The target is a Pseudomonadota S-adenosylmethionine decarboxylase proenzyme: MKNLQSVVPIAPAATPRKATGLHLIGDLYGCLCDSRLMLDAEYLETFCKERVAAAGLTAVGSLFHSFGEGGGVTGVVVLAESHLSIHTWPEAGYVTLDVYVCNYTANNRPKAQKLFDDLQAAFNPKDPHLHRVDRA

The starting design is an antibody Fv: VH: QVQLVQSGAEVKKPGASVKVSCKASGYTSTSGEDHWVRQAPGQGLEWMGRIITFSGSTKYAPRLQDRVTMTRDTSTSTVYMELSSLRSEDTAVYYCARDELGAKGPFEYWGQGTTVTVSS VL: DVVMTQSPLSLPVTLGQPASISCKSSQSLLYRYIKNSLNWFQQRPGQSPRRLIYEASNRSSGVPDRFSGSGSGTDFTLKISRVEAEDVGVYYCMQYRDSPYTFGQGTRLEIK

Structure prediction before any mutation:
């Protein structure tokens, strides 16, 4: 084969998109953890951002809110590649946790898993209900 | 395991400032919540404030907030407490106390203490 | 500020006998009916404080099981089931529900 002529382009829809994201979801029951993780918005925000950095992910913003009397904390950390969200119900020892990463760079799955595992370990749930979703 | 090593004893005159350091080692994380507590001779314990090393966020006891400043150097895992406008009643042993973020409750580890003597 | 009041302030105890220290707060430490933000510390002569109990009843790592904490709301107790010679020192309770964090006056435990 001596020469390469012009190549006819494949139509834009000819290649299906591969799954590029990972969403890790936890319903954490019976948490036996430091009460500051459940009750203190500034403490939880700082902890989450530190764990994001430790996992090799980049936080670009965050917002955490304490419901004050009778409530826990709800929060989000915006990642360069996605997000982390968390909600605490201190009266029930219950936490909802989700970590989503766009797997565009192919290395984000191990980082997301490390972040999720670190957060789950810190909350120390007696009865974790975990779900893993691949996303397109 | 985790160690907190504080700077050495200091003798100061009234009106001066003192800066005490607290260096942490042996942590699984380089970040934590650091508190400062002082104890006058023969007296109990008084909380002075805290700094979160990751963010640099501070909170001070209202009685001291006009005179105390807490800072950190994350590259050396060191926190500092500076107390200005010293008075004789500031004579005390000054302790740092720390926990890793996400640990089981505050004040998990304590430094050895730094004696500060304020005399004219 | 939340005032923490300990009693007794001086506690002579015979070796091998139990000891009990009371700590009362001027406000409830039970945050939203869930957890009490109260620590107990031991300070042996010439040493830094050491945390014994966190959240009113949880023993810190390495603390002997002869130490126990109990109570809720405004009334808290530290118990030593069998006093040993190494237990000599001053014991402090501390609240961390509200800033500023505040300590009790201390209870000096002595061997008779």
């Amino acid at each position: 084969m001596k020469n390469l002529q012009s190549v006819v382009p494949i139509a834009p829809a000819a290649t299906p998109r591969k799954a590029t994201g990972l969403h890790l979801i936890g319903d954490l029951y019976g948490c036996l953890c430091d009460s500051r993780l459940m009750l203190d918005a500034e403490y939880l925000e700082t902890f989450c951002k530190e764990r994001v950095a430790a996992a090799g992910l980049t936080a670009v913003g965050s917002l955490f809110h304490s419901f004050g009397e009778g409530g826990g904390v709800t929060g989000v950390v915006v990642l360069a590649e996605s997000h982390l969200s968390i909600h605490t119900w201190p009266e029930a020892g219950y936490v909802t946790l989700d970590v989503y990463v766009c797997n565009y760079t192919a290395n984000n799955r191990p980082k997301a898993q490390k972040l999720f595992d670190d957060l789950q370990a810190a909350f120390n749930p007696k009865d974790p209900h975990l779900h893993r979703v691949d996303r397109a | 395991q985790v160690q907190l090593v504080q700077s050495g004893a200091e003798v100061k005159k009234p009106g001066a400032s003192v800066k005490v350091s607290c260096k942490a080692s042996g942590y699984t994380s380089t970040s934590g919540e650091d508190h400062w507590v002082r104890q006058a001779p023969g007296q109990g314990l008084e909380w002075m404030g805290r700094i979160i090393t990751f963010s640099g966020s501070t909170k001070y006891a209202p009685r001291l907030q006009d005179r105390v400043t807490m800072t950190r150097d994350t590259s050396t895992s060191t926190v500092y407490m500076e107390l200005s406008s010293l008075r004789s009643e500031d004579t005390a042993v000054y302790y740092c106390a720390r926990d890793e973020l996400g640990a089981k409750g505050p004040f998990e580890y304590w430094g050895q203490g730094t004696t500060v003597t304020v005399s004219s | 500020d939340v005032v923490m009041t300990q009693s007794p302030l001086s506690l002579p105890v015979t070796l091998g006998q139990p000891a009990s220290i009371s700590c009362k707060s001027s406000q409830s430490l039970l945050y939203r009916y869930i957890k009490n933000s109260l620590n107990w510390f031991q300070q042996r002569p010439g040493q830094s404080p050491r945390r014994l109990i966190y959240e009113a009843s949880n023993r810190s790592s390495g603390v002997p099981d002869r130490f126990s904490g109990s109570g809720s709301g405004t009334d808290f107790t530290l118990k030593i089931s069998r006093v040993e010679a190494e237990d000599v020192g001053v014991y402090y309770c501390m609240q961390y529900r509200d800033s500023p964090y505040t300590f009790g006056q201390g209870t000096r435990l002595e061997i008779k």

Its heavy chain lies along a target helix, with heavy Ile52, Phe54 and Leu101 together covering target Tyr43, Thr46, Phe47, Lys49 and Glu50. Heavy Glu33 and Asp99 form salt bridges with target Arg36, and heavy Arg50 with target Glu42. In CDR-L1, light Tyr31 and Ile34 rest on target Leu39 and Pro90, respectively.

All structures and binding effects here are computed and await experimental testing. Numbering is sequential along each chain. Binder residues are marked heavy or light, and the rest belong to the target.

## Light R32L

The binder with light R32L should bind about as avidly as the starting design, which remains the baseline. The arginine has no stable partner, whereas the leucine meets Gly93. Light Tyr31 also picks up Ser35 and light Ile34 picks up Leu32, but the added packing brings no clear benefit.

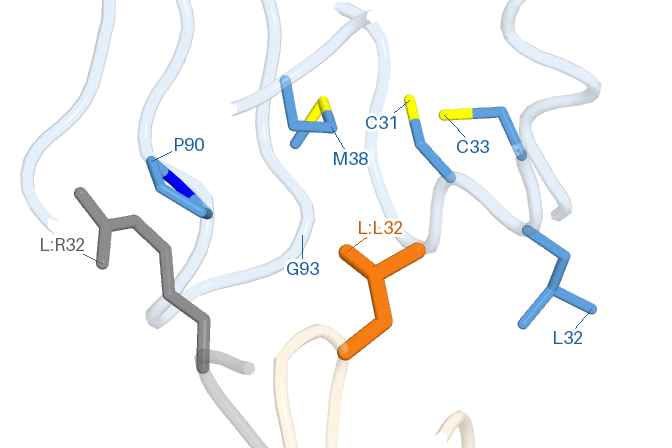
Light R32L near target Met38, Pro90 and Gly93, with the old binder overlaid on the new pose (old side chain gray, new orange, target blue). Throughout, dashed lines are the polar contacts of just the one model drawn; the text goes by what most predictions agree on, which may be fewer bonds.

## Heavy G102L, light K35I

For heavy G102L with light K35I, the predicted verdict is an impaired binder. In the baseline, the heavy Gly102 backbone hydrogen-bonds to Tyr43, and light Lys35 grazes Cys33 and Ser35. The variant cannot be placed reliably, so contacts cannot explain the loss.

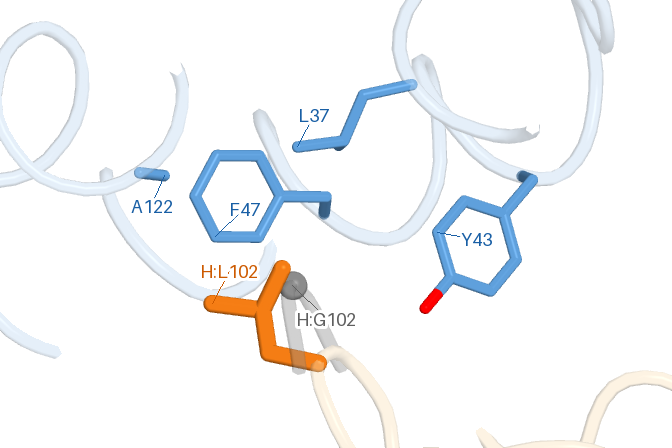
Heavy G102L beside target Leu37, Tyr43 and Phe47.

## Heavy I52L

The heavy I52L variant is a keeper, predicted to bind far better, and becomes the baseline. Isoleucine at this CDR-H2 position touches Thr46, while leucine also reaches Tyr43. Moving the side-chain branch outward probably improves the fit against the helix, despite lost hydrogen bonds from heavy Ser57 to Glu42 and heavy Gly105 to Asp34.

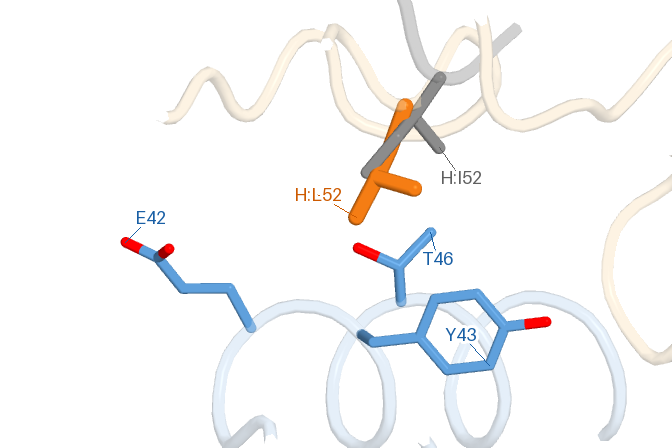
Heavy I52L beside target Glu42, Tyr43 and Thr46.

## Heavy F54T/G105A, light Y33L/Y96K

Computed binding verdict for heavy F54T/G105A with light Y33L/Y96K: greatly worsened. Heavy Phe54 covers Thr46, Lys49 and Glu50, but threonine only brushes Thr46. Light Leu33 gives up the tyrosine's packing on Gly30, Ala92 and Gly93, and heavy Ala105 finds no lasting partner. Light Lys96 pairs with Asp34 but sits near the positive Arg36. The pose shifts, and no single substitution can be blamed.

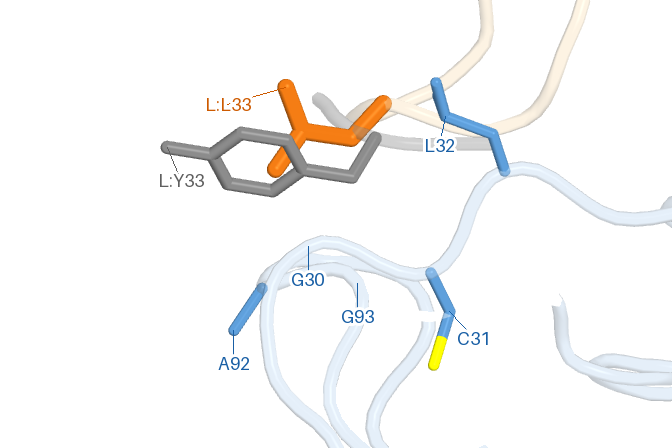
Light Y33L among target Gly30, Leu32, Ala92 and Gly93.

## Heavy L101Y

With heavy L101Y, the binder should bind far less avidly than the baseline. Both side chains at this CDR-H3 position contact Tyr43, Thr46, Phe47 and Glu50, so the contacts leave the loss unexplained. The site may suit a compact aliphatic group better than a larger ring with a polar tip.

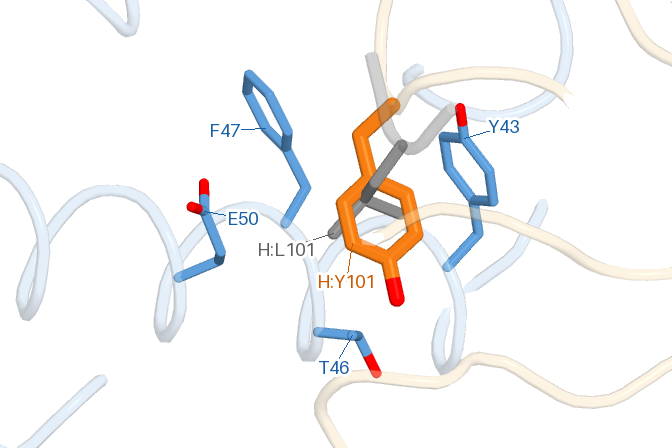
Heavy L101Y against target Tyr43, Thr46, Phe47 and Glu50.

## Heavy K104R, light R32E

For heavy K104R with light R32E, the modelled verdict is an improved binder, and both substitutions are carried forward. Heavy Arg104 skims Asp34 and Arg36 as the lysine does, adding Leu32 and Asn124. Light position 32 stays at the fringe, near Glu91. Heavy Gly105 regains its backbone hydrogen bond to Asp34, which may help, but neither substitution is isolated.

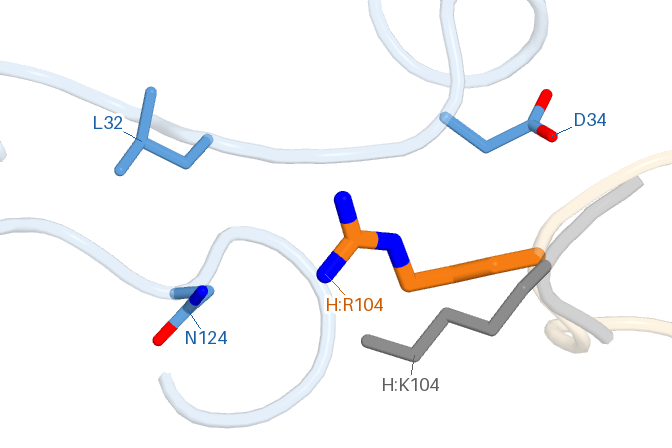
Heavy K104R near target Leu32, Asp34 and Asn124.

## Heavy F54W/S55D, light E32R/Y33T

The variant with heavy F54W/S55D and light E32R/Y33T is one to drop, with far worse predicted binding. Heavy Trp54 keeps only Thr46, and heavy Asp55 loses the serine's hydrogen bond to that residue. In a shifted pose, light Arg32 reaches Leu39, Ser66, Gly68 and Gly70, while light Thr33 trades Glu91, Ala92 and Gly93 for Glu69. The new contacts apparently cannot repay those lost.

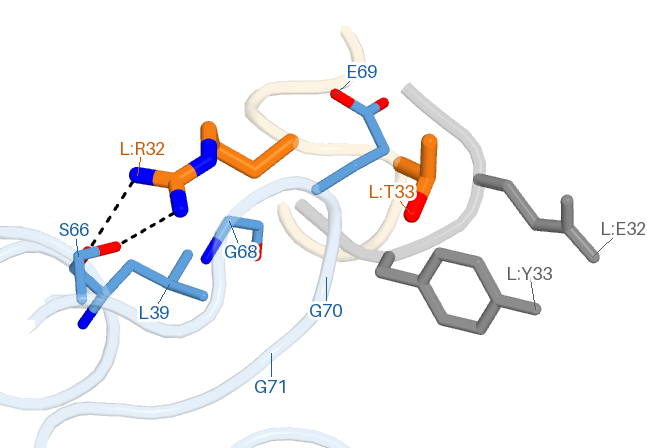
Light E32R/Y33T near target Leu39, Ser66, Glu69 and Gly70, with the old binder overlaid on the new pose.

## Heavy E33V/R50K/S55D, light I34L

Predicted binding verdict for heavy E33V/R50K/S55D with light I34L: improved, making this the baseline. Heavy Val33 keeps Tyr43 and surrenders a salt bridge to Arg36, but removes a negative charge near Asp40. Heavy Lys50 bridges both Asp40 and Glu42, where the preceding baseline's arginine pairs only with Asp40. Heavy Asp55 holds the hydrogen bond to Thr46 and adds a salt bridge to Lys49. Light Leu34 exchanges Leu39 for Cys33.

Better charge matching plausibly helps, though the credit belongs to the set. Heavy S55D makes no lasting contact in the previous variant, so its value seems to depend on context.

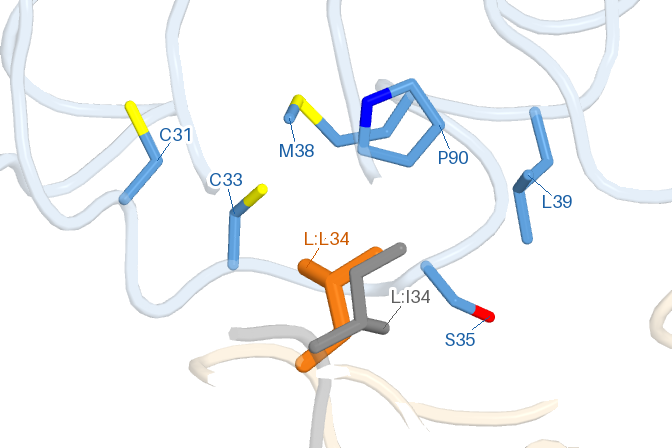
Light I34L among target Cys33, Ser35, Met38, Leu39 and Pro90.

## Light Y101F

The binder with light Y101F should bind about as avidly as the baseline, which stays in place. Removing this CDR-L3 hydroxyl removes a hydrogen bond to Asp40, leaving only a glancing contact. The bond may be worth little because water can satisfy the same groups.

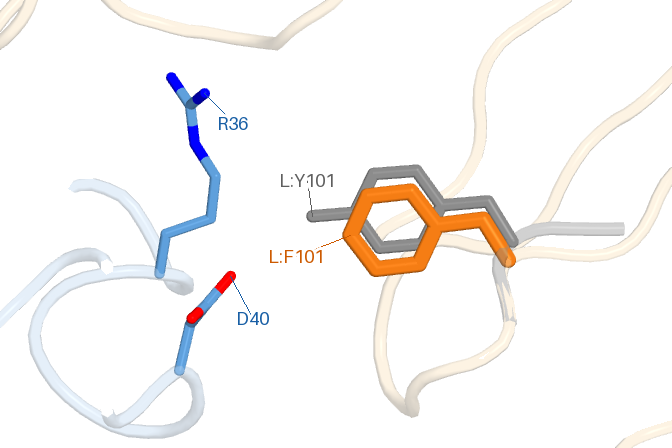
Light Y101F beside target Arg36 and Asp40.

## Heavy L52Q/P106W, light Y31K/L34M

For heavy L52Q/P106W with light Y31K/L34M, the computed verdict is a severely impaired binder. All four original residues provide packing: heavy Leu52 on the helix, heavy Pro106 on Arg36, and light Tyr31 and Leu34 around Pro90. No dependable structure emerges, so the damage cannot be localized.

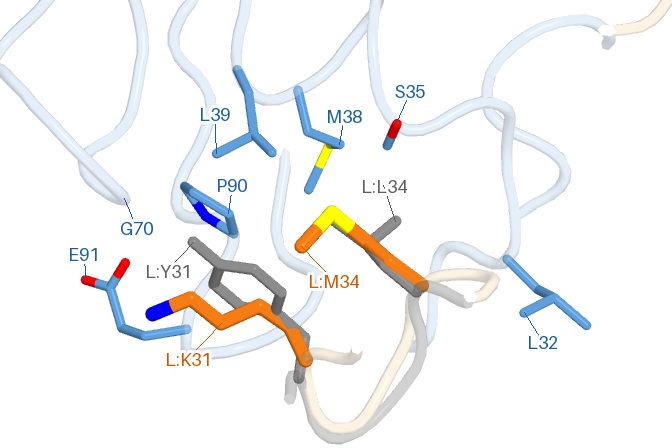
Light Y31K/L34M near target Met38, Leu39, Gly70 and Pro90.

## Heavy L52F/S57R/A103K, light D98Q

The variant with heavy L52F/S57R/A103K and light D98Q is dropped, as it is expected to bind far worse. Heavy Phe52 keeps the leucine's partners, and heavy Arg57 pairs with Glu45 but approaches the positive Lys49. Heavy position 103 loses its backbone hydrogen bond to Arg36, light position 98 its bond to Gly70, and heavy Lys50 its salt bridge to Glu42. These polar losses may outweigh the new ion pair.

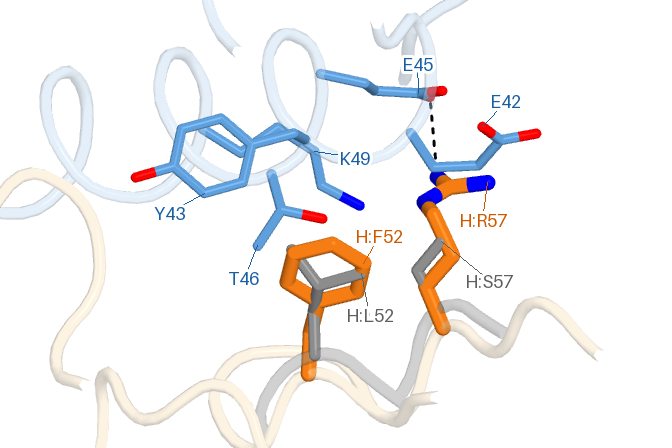
Heavy L52F/S57R along target Glu42, Tyr43, Glu45, Thr46 and Lys49.

## Heavy F54N/R104N/P106A, light R97E

Modelled binding verdict for heavy F54N/R104N/P106A with light R97E: sharply worsened. Heavy Asn54 retains only Thr46, heavy Asn104 lets go of Cys33 and Asp34, and heavy Ala106 scarcely reaches Arg36. Light position 97 moves from Gly70 to Leu39. Thinner packing across two heavy loops is a likely cause.

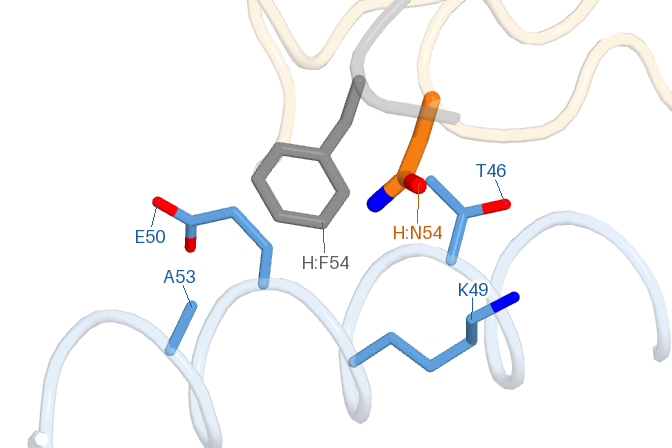
Heavy F54N beside target Thr46, Lys49 and Glu50.

## Heavy G102D, light Y33D

With heavy G102D and light Y33D, the binder should bind far less avidly than the baseline. Heavy Gly102 bonds to Tyr43 through its backbone, and light Tyr33 lies against Gly30, Leu32, Ala92 and Lys126. Carboxylates could be costly to bury at either site, but the variant's placement is too uncertain to tell.

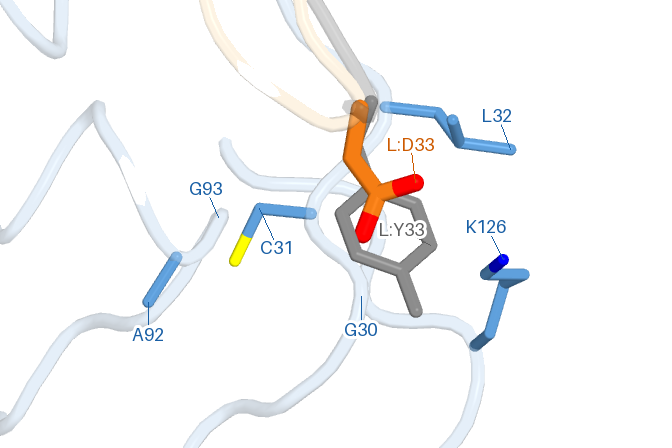
Light Y33D among target Gly30, Leu32, Ala92 and Lys126.

## Heavy F54L, light L34I/R97L/D98Q

For heavy F54L with light L34I/R97L/D98Q, the predicted verdict is a much weaker binder. Heavy Leu54 loses Lys49, light Ile34 loses Cys33, and light Leu97 turns from Gly70 to Leu39. Light Gln98 lacks the aspartate's hydrogen bond to the Gly70 backbone. Several modest losses may be adding up.

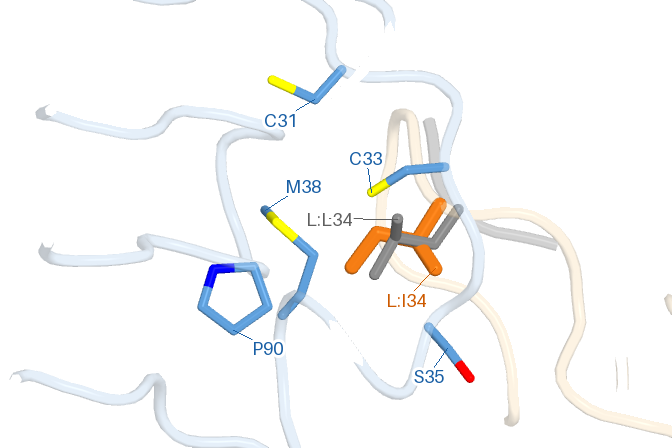
Light L34I beside target Cys33, Ser35, Met38 and Pro90.

## Heavy L52E

The heavy L52E variant is a drop, predicted to bind worse. Glutamate still contacts Tyr43 and Thr46, but gives up the leucine's packing on Glu42 and brings a negative charge near Asp40. Heavy Lys50 also loses its salt bridge to Glu42, suggesting a poor electrostatic match.

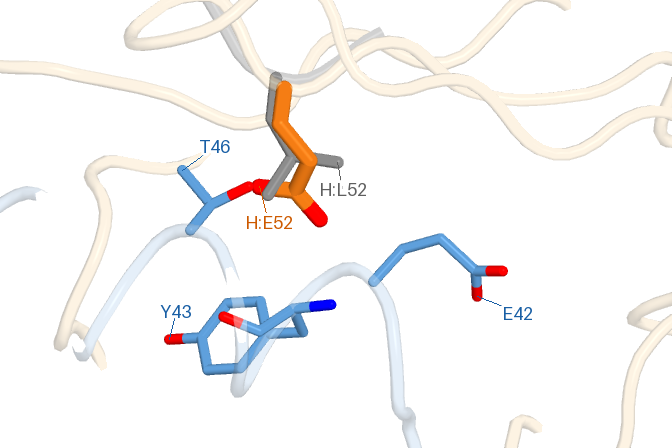
Heavy L52E beside target Glu42, Tyr43 and Thr46.

## What this target wants

The best design overall carries heavy E33V/R50K/I52L/S55D/K104R and light R32E/I34L. It has a confidently modelled interface and is predicted to bind far better than the start.

Its sequence is: VH: QVQLVQSGAEVKKPGASVKVSCKASGYTSTSGVDHWVRQAPGQGLEWMGKILTFDGSTKYAPRLQDRVTMTRDTSTSTVYMELSSLRSEDTAVYYCARDELGARGPFEYWGQGTTVTVSS VL: DVVMTQSPLSLPVTLGQPASISCKSSQSLLYEYLKNSLNWFQQRPGQSPRRLIYEASNRSSGVPDRFSGSGSGTDFTLKISRVEAEDVGVYYCMQYRDSPYTFGQGTRLEIK

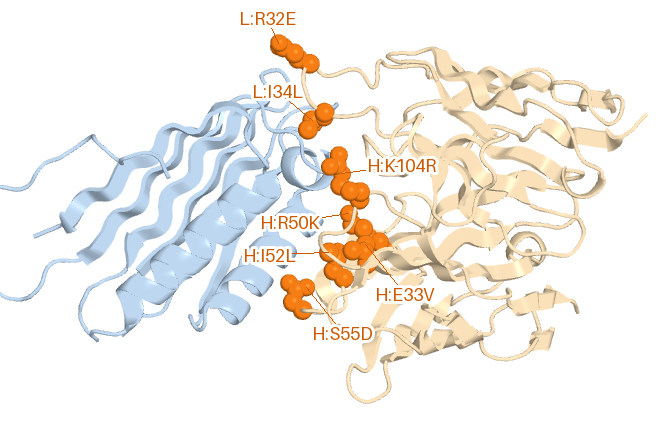
The final complex, with the target pale blue, the binder pale orange and the substituted side chains as orange spheres.

The predictions favor closely fitted hydrophobic side chains along the target helix from Glu42 to Glu50: heavy Leu52, Phe54 and Leu101. Single substitutions support leucine over isoleucine or glutamate at heavy 52, and over tyrosine at heavy 101. Every replacement of heavy Phe54 covers less of the helix and fares far worse, though always alongside other changes.

Around this core, they favor complementary charges, with heavy Lys50 facing Asp40 and Glu42, heavy Asp55 facing Lys49, and heavy Asp99 facing Arg36, although none is tested alone. The favored light chain keeps aromatic side chains at 31 and 33 and leucine at 34, on the surface around Met38, Pro90 and Ala92, with light Asp98 bonded to Gly70. Light positions 32 and 101 appear more tolerant.

The predictions argue against an acid at heavy 52 and, on evidence from combined substitutions only, against replacing heavy Gly102, heavy Pro106 or the CDR-L1 tyrosines.